# Editing a nanobody against translation initiation factor IF-3

A helical protein surface that mixes charged and greasy side chains poses a chemical problem. A binder profits from covering hydrocarbon, but it pays for any nearby charge that it strips of water and leaves without a partner. The site considered here, on bacterial translation initiation factor IF-3, is such a surface.

The target sequence: MRRNTKDTQRVNEAIRANVVRVIKSDGDQAGIMNVREALSLAAEEGLDLVEIAPNSDPPVCKIMNFGKYKFQQSKKAKDAKVKQKHVQVKEVKFRPRIDEHDFQTKVRHIRKFIGQGDKVRVFVHFRGREMAHRELGARLLGRVLEETQDIIQVEKHPSMEGNQMAMIVVGQEALTKGKAPKGKADEKSREVSDQPGK

The starting nanobody: EVQLLESGGGEVQPGGSLRLSCAASGFTFSNYLMSWYRQAPGKQREWVSTITSRGYIIYAESVKGRFTISRDNAKNTLYLQMSSLRAEDTAVYYCAAFYPRGPLGSPPDYWGQGTLVTVKP

Structure prediction before any mutation:
């Protein structure tokens, strides 16, 4: 559940701080000054004063064309969205009585697909009398989870779908909140709630 | 020698709840994949639920949403919280364990002796 989206930026008279650090349009610092002085500097260039680091002390503002900035940010968001639309769902099939070598080969395929940013539908296909041994599928999927938990999160929990026991897994980086300066999200706990509803 | 000892079975009315426990000893419990099975009179033993060493859970469709498996690795204990019990849940319930890297097509490596759950008609 995402609540703290920082998609609101204060511009010009919306800036609440009385004192700000100003970065000029060329990237050089203009220094620390009162916000009215900063507004005057931006106005002299026909530009906007944009609060880019509101949590700094003092807040950092930059003199820039805000319309151009917003357009560029919207384009970056669209590009990220288009990249997500190219996410494919790969399938990795297991039989209930797979040997260790073949199992490890398929786990390597799962790791590869996850590393490519794909979702993976991992399933065990049962034929005929194998349907009496669904526990073998549960053991198989459980072991897949044990061996890939460092890089995956379960999107769809294992369940029977006809003669298949299937789950869907995704990469953990898909949950990056964009806050940690390094791989903090990699260690973040998985929050897939076990819903007792079915 | 490995031991799995189930407890918590008994009689309950339809819609009732029971909590089963399985105390484990003789192996490194936290490394094992653990499961519950059950066997109704005259029927083959059937799988109920599995929990991995890291806590990922899989349920049989017949118990999904009604049963909750969990484990306490510090106490070497496996649990099954059963709710909304039905007459067809009447069975002997067994705790089972799989070697961490044992053959994938093999049955559980260890079994308990079972605990009886009776859901009155």
């Amino acid at each position: 559940m995402r609540r703290n989206t920082k998609d609101t930026q204060r511009v010009n008279e919306a800036i609440r701080a009385n004192v700000v650090r100003v970065i000029k349009s060329d990237g050089d610092q203009a220094g620390i000054m009162n916000v009215r002085e900063a507004l005057s500097l931006a106005a002299e260039e026909g530009l906007d004063l944009v609060e880019i680091a509101p949590n700094s002390d003092p807040p950092v503002c930059k003199i820039m064309n805000f319309g151009k900035y917003k357009f560029q940010q919207s384009k970056k968001a669209k590009d990220a969205k288009v990249k997500q639309k190219h996410v494919q769902v790969k399938e990795v099939k297991f039989r209930p009585r797979i040997d260790e070598h073949d199992f490890q080969t398929k786990v390597r395929h799962i790791r590869k697909f996850i590393g490519q940013g794909d979702k993976v539908r991992v399933f065990v296909h049962f034929r005929g009398r194998e349907m009496a041994h669904r526990e073998l599928g549960a053991r198989l999927l459980g072991r897949v989870l044990e061996e890939t938990q460092d890089i995956i999160q379960v999107e769809k929990h294992p369940s029977m779908e006809g003669n298949q026991m299937a789950m869907i897994v995704v990469g953990q980086e898909a949950l990056t909140k964009g806050k940690a300066p390094k791989g903090k999200a990699d260690e973040k706990s998985r929050e897939v709630s076990d819903q007792p509803g079915k | 020698e490995v031991q799995l000892l189930e407890s918590g079975g008994g009689e309950v009315q339809p819609g009732g709840s029971l909590r089963l426990s399985c105390a484990a000893s003789g192996f490194t419990f936290s490394n094992y994949l653990m499961s519950w099975y059950r066997q109704a009179p005259g029927k083959q033993r059937e799988w109920v639920s599995t929990i991995t060493s890291r806590g990922y859970i899989i349920y049989a469709e017949s118990v999904k949403g009604r049963f909750t498996i969990s484990r306490d690795n510090a106490k070497n204990t496996l649990y099954l919280q059963m709710s909304s019990l039905r007459a067809e849940d009447t069975a002997v319930y067994y705790c089972a364990a799989f070697y961490p890297r044992g053959p994938l097509g093999s049955p559980p490596d260890y079994w308990g002796q079972g605990t009886l759950v009776t859901v009155k008609p």

The nanobody carries three binding loops, CDR1 to CDR3, on a supporting framework. Numbering is sequential along each chain and follows no antibody scheme. Every structure and outcome here is computed, with effects judged by comparing predicted interfaces, and nothing is measured. Each trial edits the running best, initially the starting design.

Trial 1. Binder tyrosine 56 goes to phenylalanine in CDR2, and phenylalanine 98 to arginine in CDR3. The former rests against target Leu145, Gln149 and Val154, the latter against target Arg139. With these edits, the binder is predicted to hold the target far less firmly. No reliable pose emerges. Repulsion between the two arginines is a plausible cause, though the edits cannot be separated.

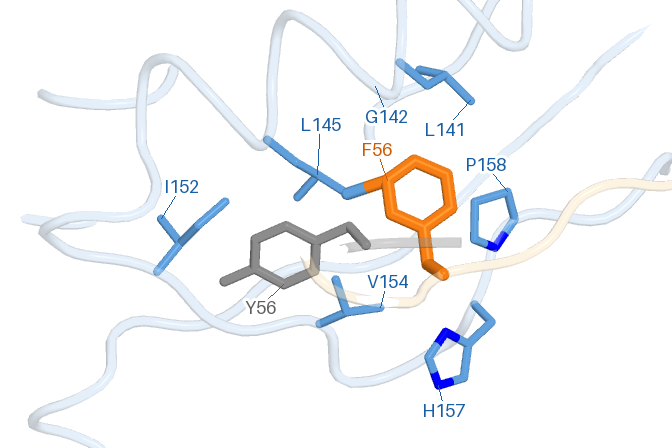
Tyrosine 56 to phenylalanine near target Leu145 and Val154, with the old side chain gray, the new one orange and target residues blue. In every panel, a dashed line is a polar contact in that particular model; only those that persist from model to model count as bonds in the text.

Trial 2. Binder isoleucine 58, which touches target Ala138, Leu141 and Pro158 from CDR2, goes to valine. Relative to the running best, this makes the predicted interaction neither stronger nor weaker, and isoleucine stays. The shorter valine reaches only Pro158, suggesting that the other contacts add little.

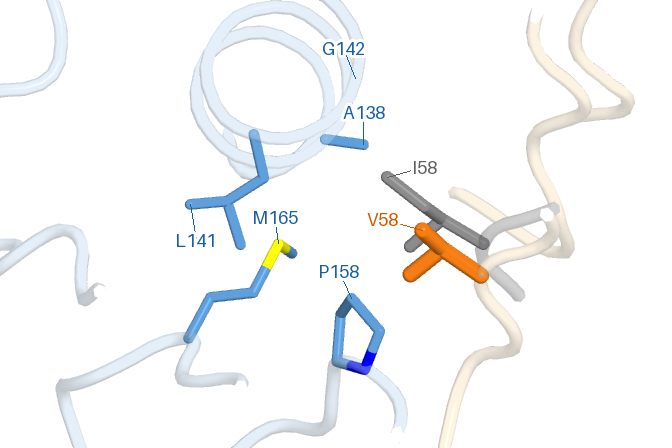
Isoleucine 58 to valine, with target Ala138, Leu141 and Pro158.

Trial 3. In CDR2, threonine 52 goes to serine and isoleucine 58 to tryptophan. The threonine lies against target Gly142, the isoleucine against Ala138, Leu141 and Pro158. The variant roughly keeps its predicted affinity and is not adopted. Serine finds no stable partner, while tryptophan meets target Ala138, Pro158 and Met165. The binder shifts and sheds contacts elsewhere, so gains and losses may cancel.

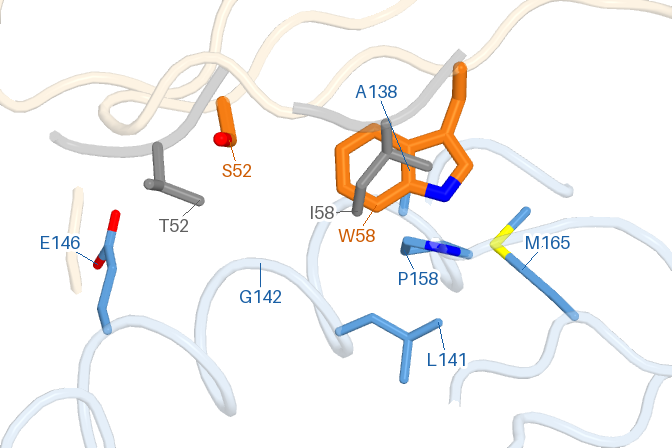
Isoleucine 58 to tryptophan and threonine 52 to serine, with target Gly142, Pro158 and Met165.

Trial 4. CDR2 serine 53, which hydrogen bonds to target Glu146 through both backbone and side chain, goes to threonine. With threonine in place, the modelled binder about matches the running best, so serine stays. Threonine loses the backbone bond but keeps the other and leans on Glu146, as does binder Pro100. Either hydroxyl seems to serve.

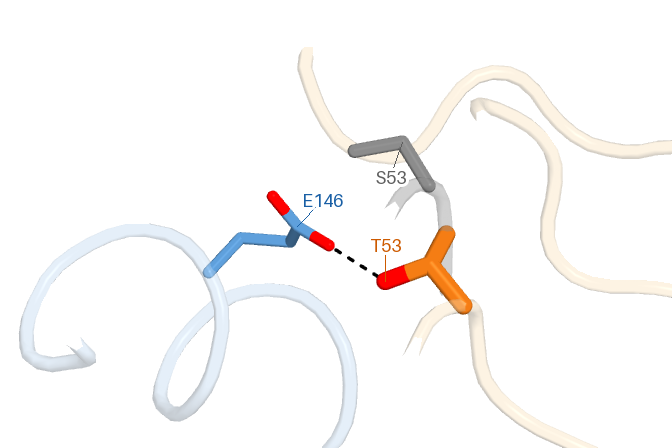
Serine 53 to threonine, with target Glu146.

Trial 5. Binder threonine 52, beside target Gly142, goes to lysine, and CDR3 proline 103, whose backbone bonds to target Arg139, goes to glutamate. The thing to know about this pair is that it greatly weakens the predicted interaction. The binder cannot be placed with confidence. A long, charged lysine may not fit so near the helix, although losing proline's stiffness could also matter.

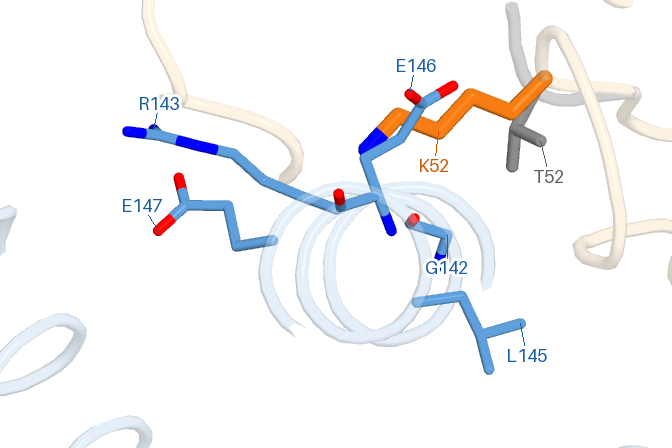
Threonine 52 to lysine, overlaid on the earlier pose, with target Gly142 and Glu146.

Trial 6. CDR3 proline 107, which only grazes target Arg139, goes to serine. The computed verdict is essentially no change from the running best, and proline stays. Serine makes no lasting contact, while binder Pro100 picks up target Glu146. Position 107 appears peripheral.

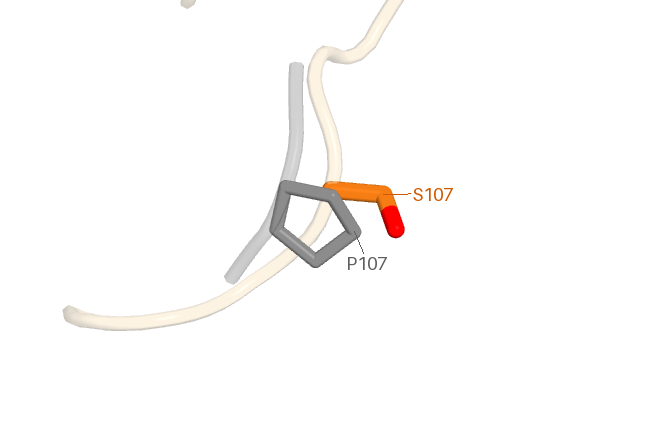
Proline 107 to serine, with the old binder overlaid on the new pose.

Trial 7. CDR1 leucine 33 goes to lysine and CDR2 tyrosine 56 to aspartate. The leucine covers target Gly142, and the tyrosine covers Leu145, Gln149 and Val154. With these edits, the binder is expected to grip the target much less firmly. There is no dependable structure to inspect, but both edits put charge against largely nonpolar surface, where shedding water is probably costly.

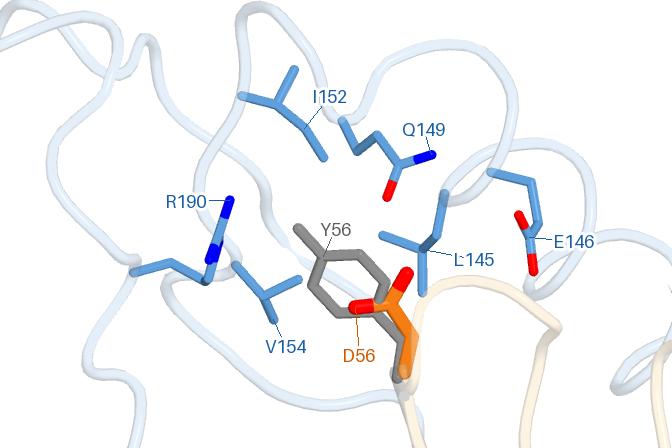
Tyrosine 56 to aspartate, overlaid on the earlier pose, with target Leu145, Gln149 and Val154.

Trial 8. Binder isoleucine 58, over target Ala138, Leu141 and Pro158, goes to methionine. Against the running best, the modelled interaction is about equally strong, and the edit is dropped. Methionine retains Ala138 and Pro158. Binder Thr50 gains target Ala138, while binder Leu33 leaves target Gly142. Position 58 seems to accept hydrophobic side chains of several shapes.

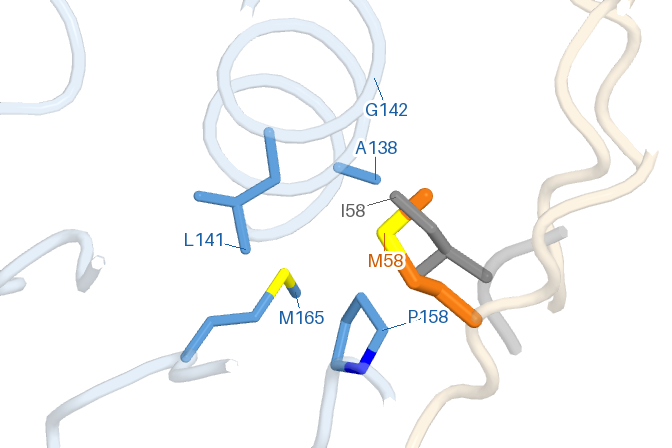
Isoleucine 58 to methionine, with target Ala138, Leu141 and Pro158.

Trial 9. In CDR2, arginine 54, which lies along target Gln149, goes to serine, and isoleucine 58, on the patch around target Pro158, goes to tryptophan. This variant loses predicted affinity, and its placement is uncertain. Because tryptophan is tolerated in trial 3, suspicion falls on removing the arginine, or on the combination.

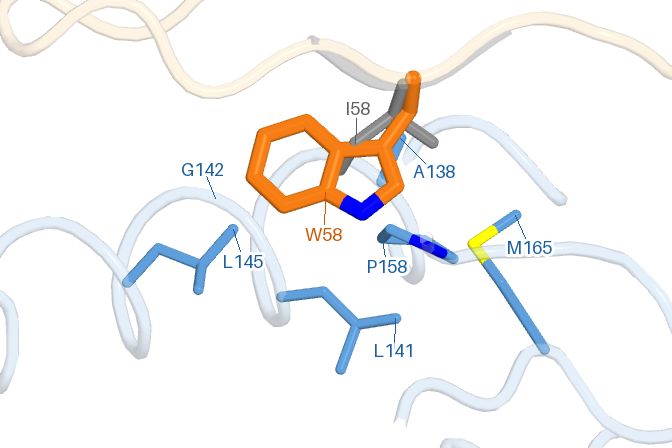
Isoleucine 58 to tryptophan, overlaid on the earlier pose, with target Ala138, Pro158 and Met165.

Trial 10. CDR3 glycine 105, in faint contact with target Arg97 and Leu136, goes to phenylalanine. With this edit in place, the binder is predicted to outperform the running best, and the edit is carried forward. The ring settles against target Pro96, Arg97, Ile98, Leu136 and Leu140, probably burying greasy surface that glycine leaves open. Binder Glu61 and Thr52 also gain target Met160 and Leu145 respectively, although binder Pro103 loses its bond to target Arg139.

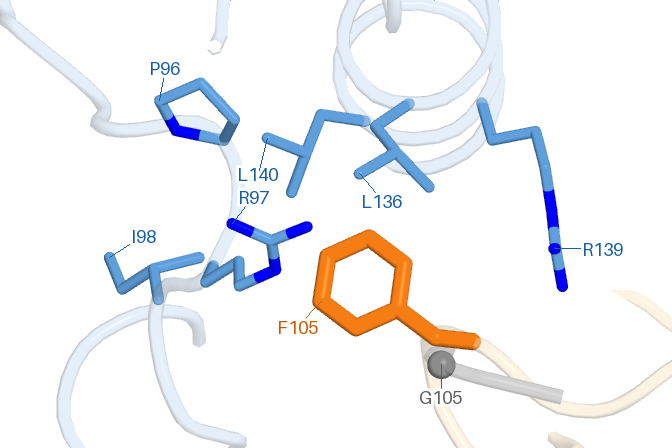
Glycine 105 to phenylalanine, with target Ile98, Leu136 and Leu140 and the old binder overlaid on the new pose.

Trial 11. CDR3 leucine 104 goes to glutamate. The leucine nestles among target Ile98, Phe103, Leu140 and Arg143, and its backbone bonds to Arg139. What matters about this edit is that it sharply weakens the computed interaction. Glutamate merely brushes target Leu136 and Arg139, and the binder moves. Despite the nearby arginines, this spot appears to need hydrocarbon more than an opposite charge.

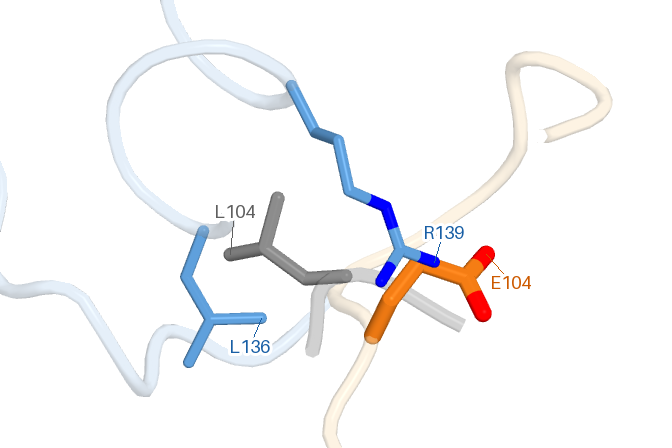
Leucine 104 to glutamate, with target Leu136 and Arg139 and the old binder overlaid on the new pose.

Trial 12. Binder tyrosine 56, against target Leu145, Gln149 and Val154, goes to phenylalanine, and proline 107, now without a consistent partner, goes to glycine. The prediction is a regression from the running best. Phenylalanine trades Gln149 for target His157, the pose shifts, and binder Ser53 loses a hydrogen bond to Gln149. Altered ring packing or a floppier CDR3 could be responsible.

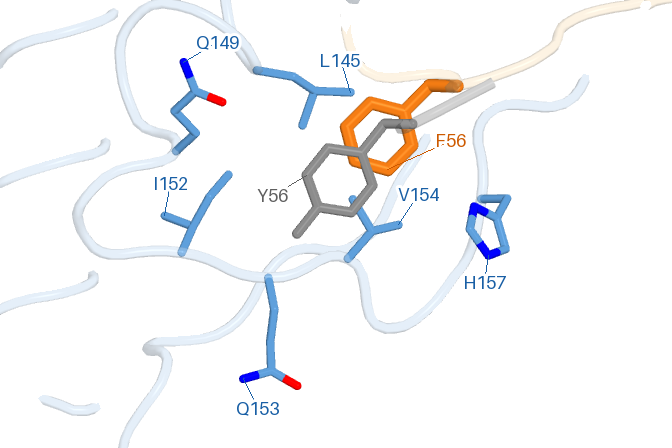
Tyrosine 56 to phenylalanine, with target Leu145, Gln149, Val154 and His157.

Trial 13. CDR2 threonine 50, which has no regular contact, goes to leucine, and CDR3 phenylalanine 98, against target Arg139, goes to glutamate. With both edits, the modelled binder holds the target more firmly and becomes the running best. Leucine reaches target Ala138 and Arg139, and glutamate forms a salt bridge with Arg139. Arginine offers both a greasy stem and a charged tip, so either edit, or both, may supply the gain.

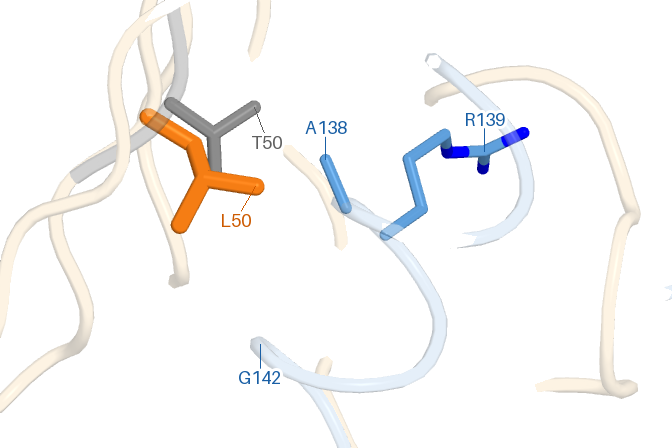
Threonine 50 to leucine, with target Ala138, Arg139 and Gly142.

Trial 14. Binder glutamate 98, the partner of target Arg139, goes to glutamine, and leucine 104, touching target Ile98, Glu100, Phe103 and Arg143, goes to tyrosine. Relative to the running best, the pair makes the predicted interaction far weaker. The salt bridge becomes an ordinary hydrogen bond, and tyrosine turns to bond with the backbone of target Pro96, Arg97 and Ile98. These bonds apparently cannot repay the lost charge pairing, the lost leucine fit, or both.

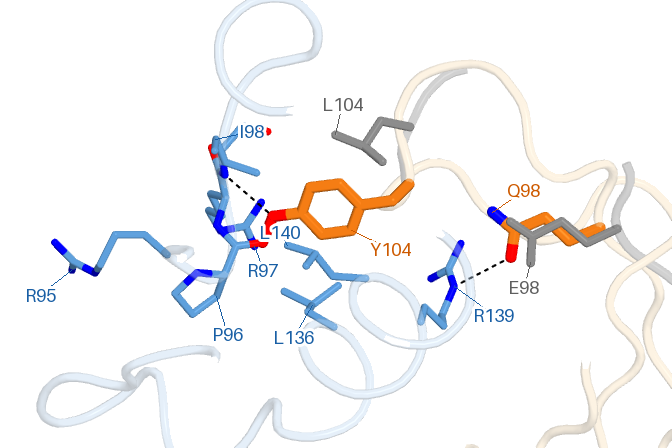
Leucine 104 to tyrosine and glutamate 98 to glutamine, with target Pro96, Arg97, Ile98 and Arg139.

Trial 15. Binder threonine 52, now touching target Leu145 and Glu146 and hydrogen bonding to Gln149, goes to phenylalanine. The variant loses a great deal of predicted affinity. The ring meets only target Gly142, the pose changes, and binder Ser53 loses bonds to target Glu146 and Gln149. Bulk here probably pries CDR2 away from the helix, consistent with the serine and lysine trials.

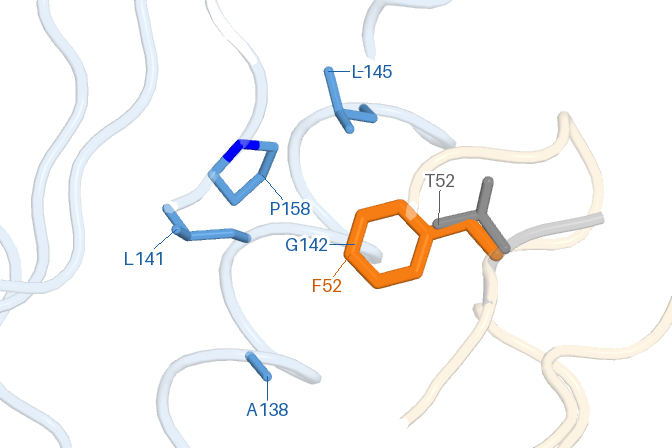
Threonine 52 to phenylalanine, with target Gly142 and Leu145 and the old binder overlaid on the new pose.

Trial 16. Binder tyrosine 56 goes to leucine and proline 107 to isoleucine. The tyrosine now spans target Leu145, Gln149 and Ile152 through Val154, bonding to the Ile152 backbone, while the proline skims target Arg139. So edited, the binder is predicted to roughly match the running best, and neither edit is kept. Leucine retains Leu145, Gln149 and Val154, and isoleucine hardly reaches Arg139. That packing, plus new contacts elsewhere, may make the tyrosine dispensable.

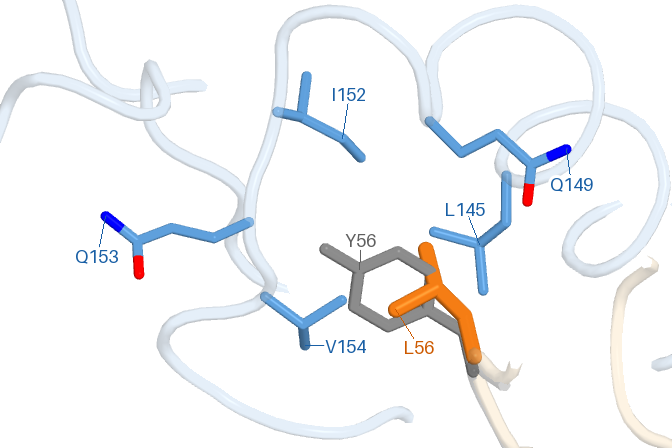
Tyrosine 56 to leucine, with target Leu145, Gln149, Ile152 and Val154.

Trial 17. CDR1 leucine 33, on target Gly142, goes to phenylalanine, and CDR3 glycine 102, whose backbone bonds to target Arg143, goes to tryptophan. The thing to know is that the pair strengthens the predicted interaction, and both edits are kept. Phenylalanine covers target Gly142 and Glu146, while tryptophan spreads over Ile98, Asp99, Glu100 and Phe103. The pose shifts, costing binder Ser53 hydrogen bonds but giving framework Tyr37 and Trp47 new contacts. Broader coverage likely helps, though neither ring can be credited alone.

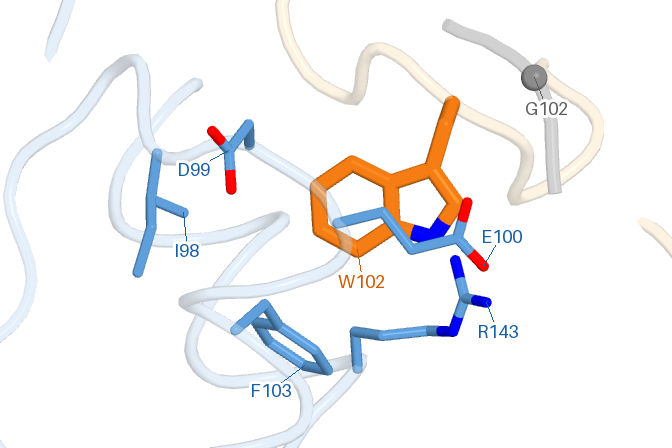
Glycine 102 to tryptophan, with target Ile98, Glu100 and Phe103 and the old binder overlaid on the new pose.

Trial 18. Binder leucine 50, against target Ala138 and Arg139, goes to isoleucine, and glutamate 98, salt bridged to Arg139, goes to arginine. The computed result is a large step back from the running best, with no trustworthy pose. Charge repulsion is the likely culprit, echoing trial 1, but isoleucine's different branching may contribute.

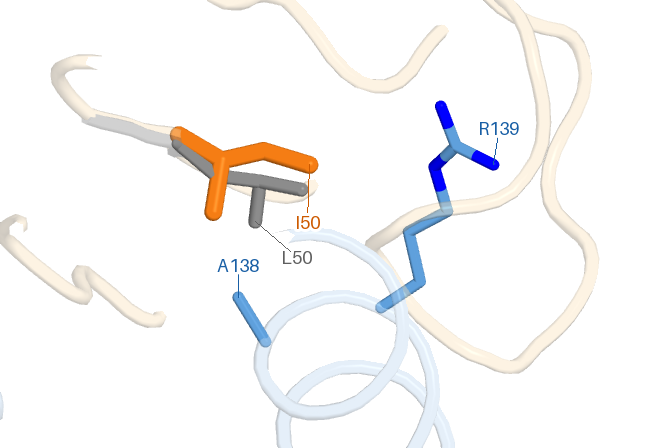
Leucine 50 to isoleucine, overlaid on the earlier pose, with target Ala138 and Arg139.

The overall best is the design from trial 17, which has a confidently modelled interface and is predicted to bind far better than the start. It carries leucine 33 to phenylalanine, threonine 50 to leucine, phenylalanine 98 to glutamate, glycine 102 to tryptophan and glycine 105 to phenylalanine.

Its sequence: EVQLLESGGGEVQPGGSLRLSCAASGFTFSNYFMSWYRQAPGKQREWVSLITSRGYIIYAESVKGRFTISRDNAKNTLYLQMSSLRAEDTAVYYCAAEYPRWPLFSPPDYWGQGTLVTVKP

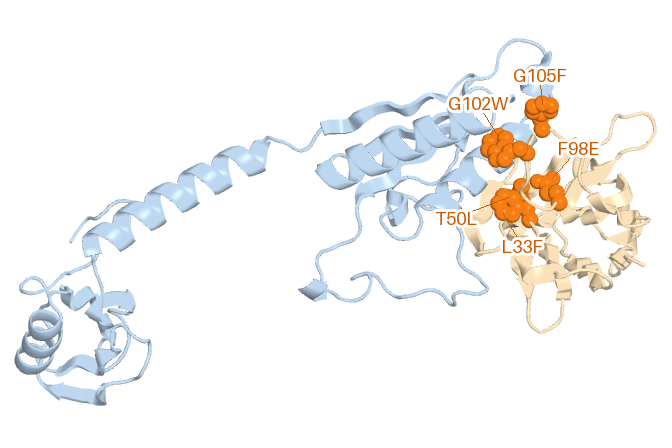
The whole final complex, with the target pale blue, the binder pale orange and side chains that differ from the start as orange spheres.

The predictions favor a binder that covers the target's nonpolar patches and surrounds target Arg139. In CDR3, that means phenylalanine at 105, the only gain traced to a single edit, and leucine at 104 against target Leu140 and Arg143. Glutamate at binder position 98 with leucine at 50 is favored as a pair around Arg139, as are aromatic rings at 33 and 102, which widen the interface. In CDR2, the models favor small hydroxyl side chains at 52 and 53 beside target Glu146, tyrosine or leucine at 56, and a hydrophobic residue at 58, with arginine at 54 probably worth keeping.

The clearest things to avoid are a bulky ring at binder position 52 and a negative charge at 104. Paired edits also argue, less directly, against charges at 33 and 56, tyrosine at 104, and a positive charge at 98 facing target Arg139.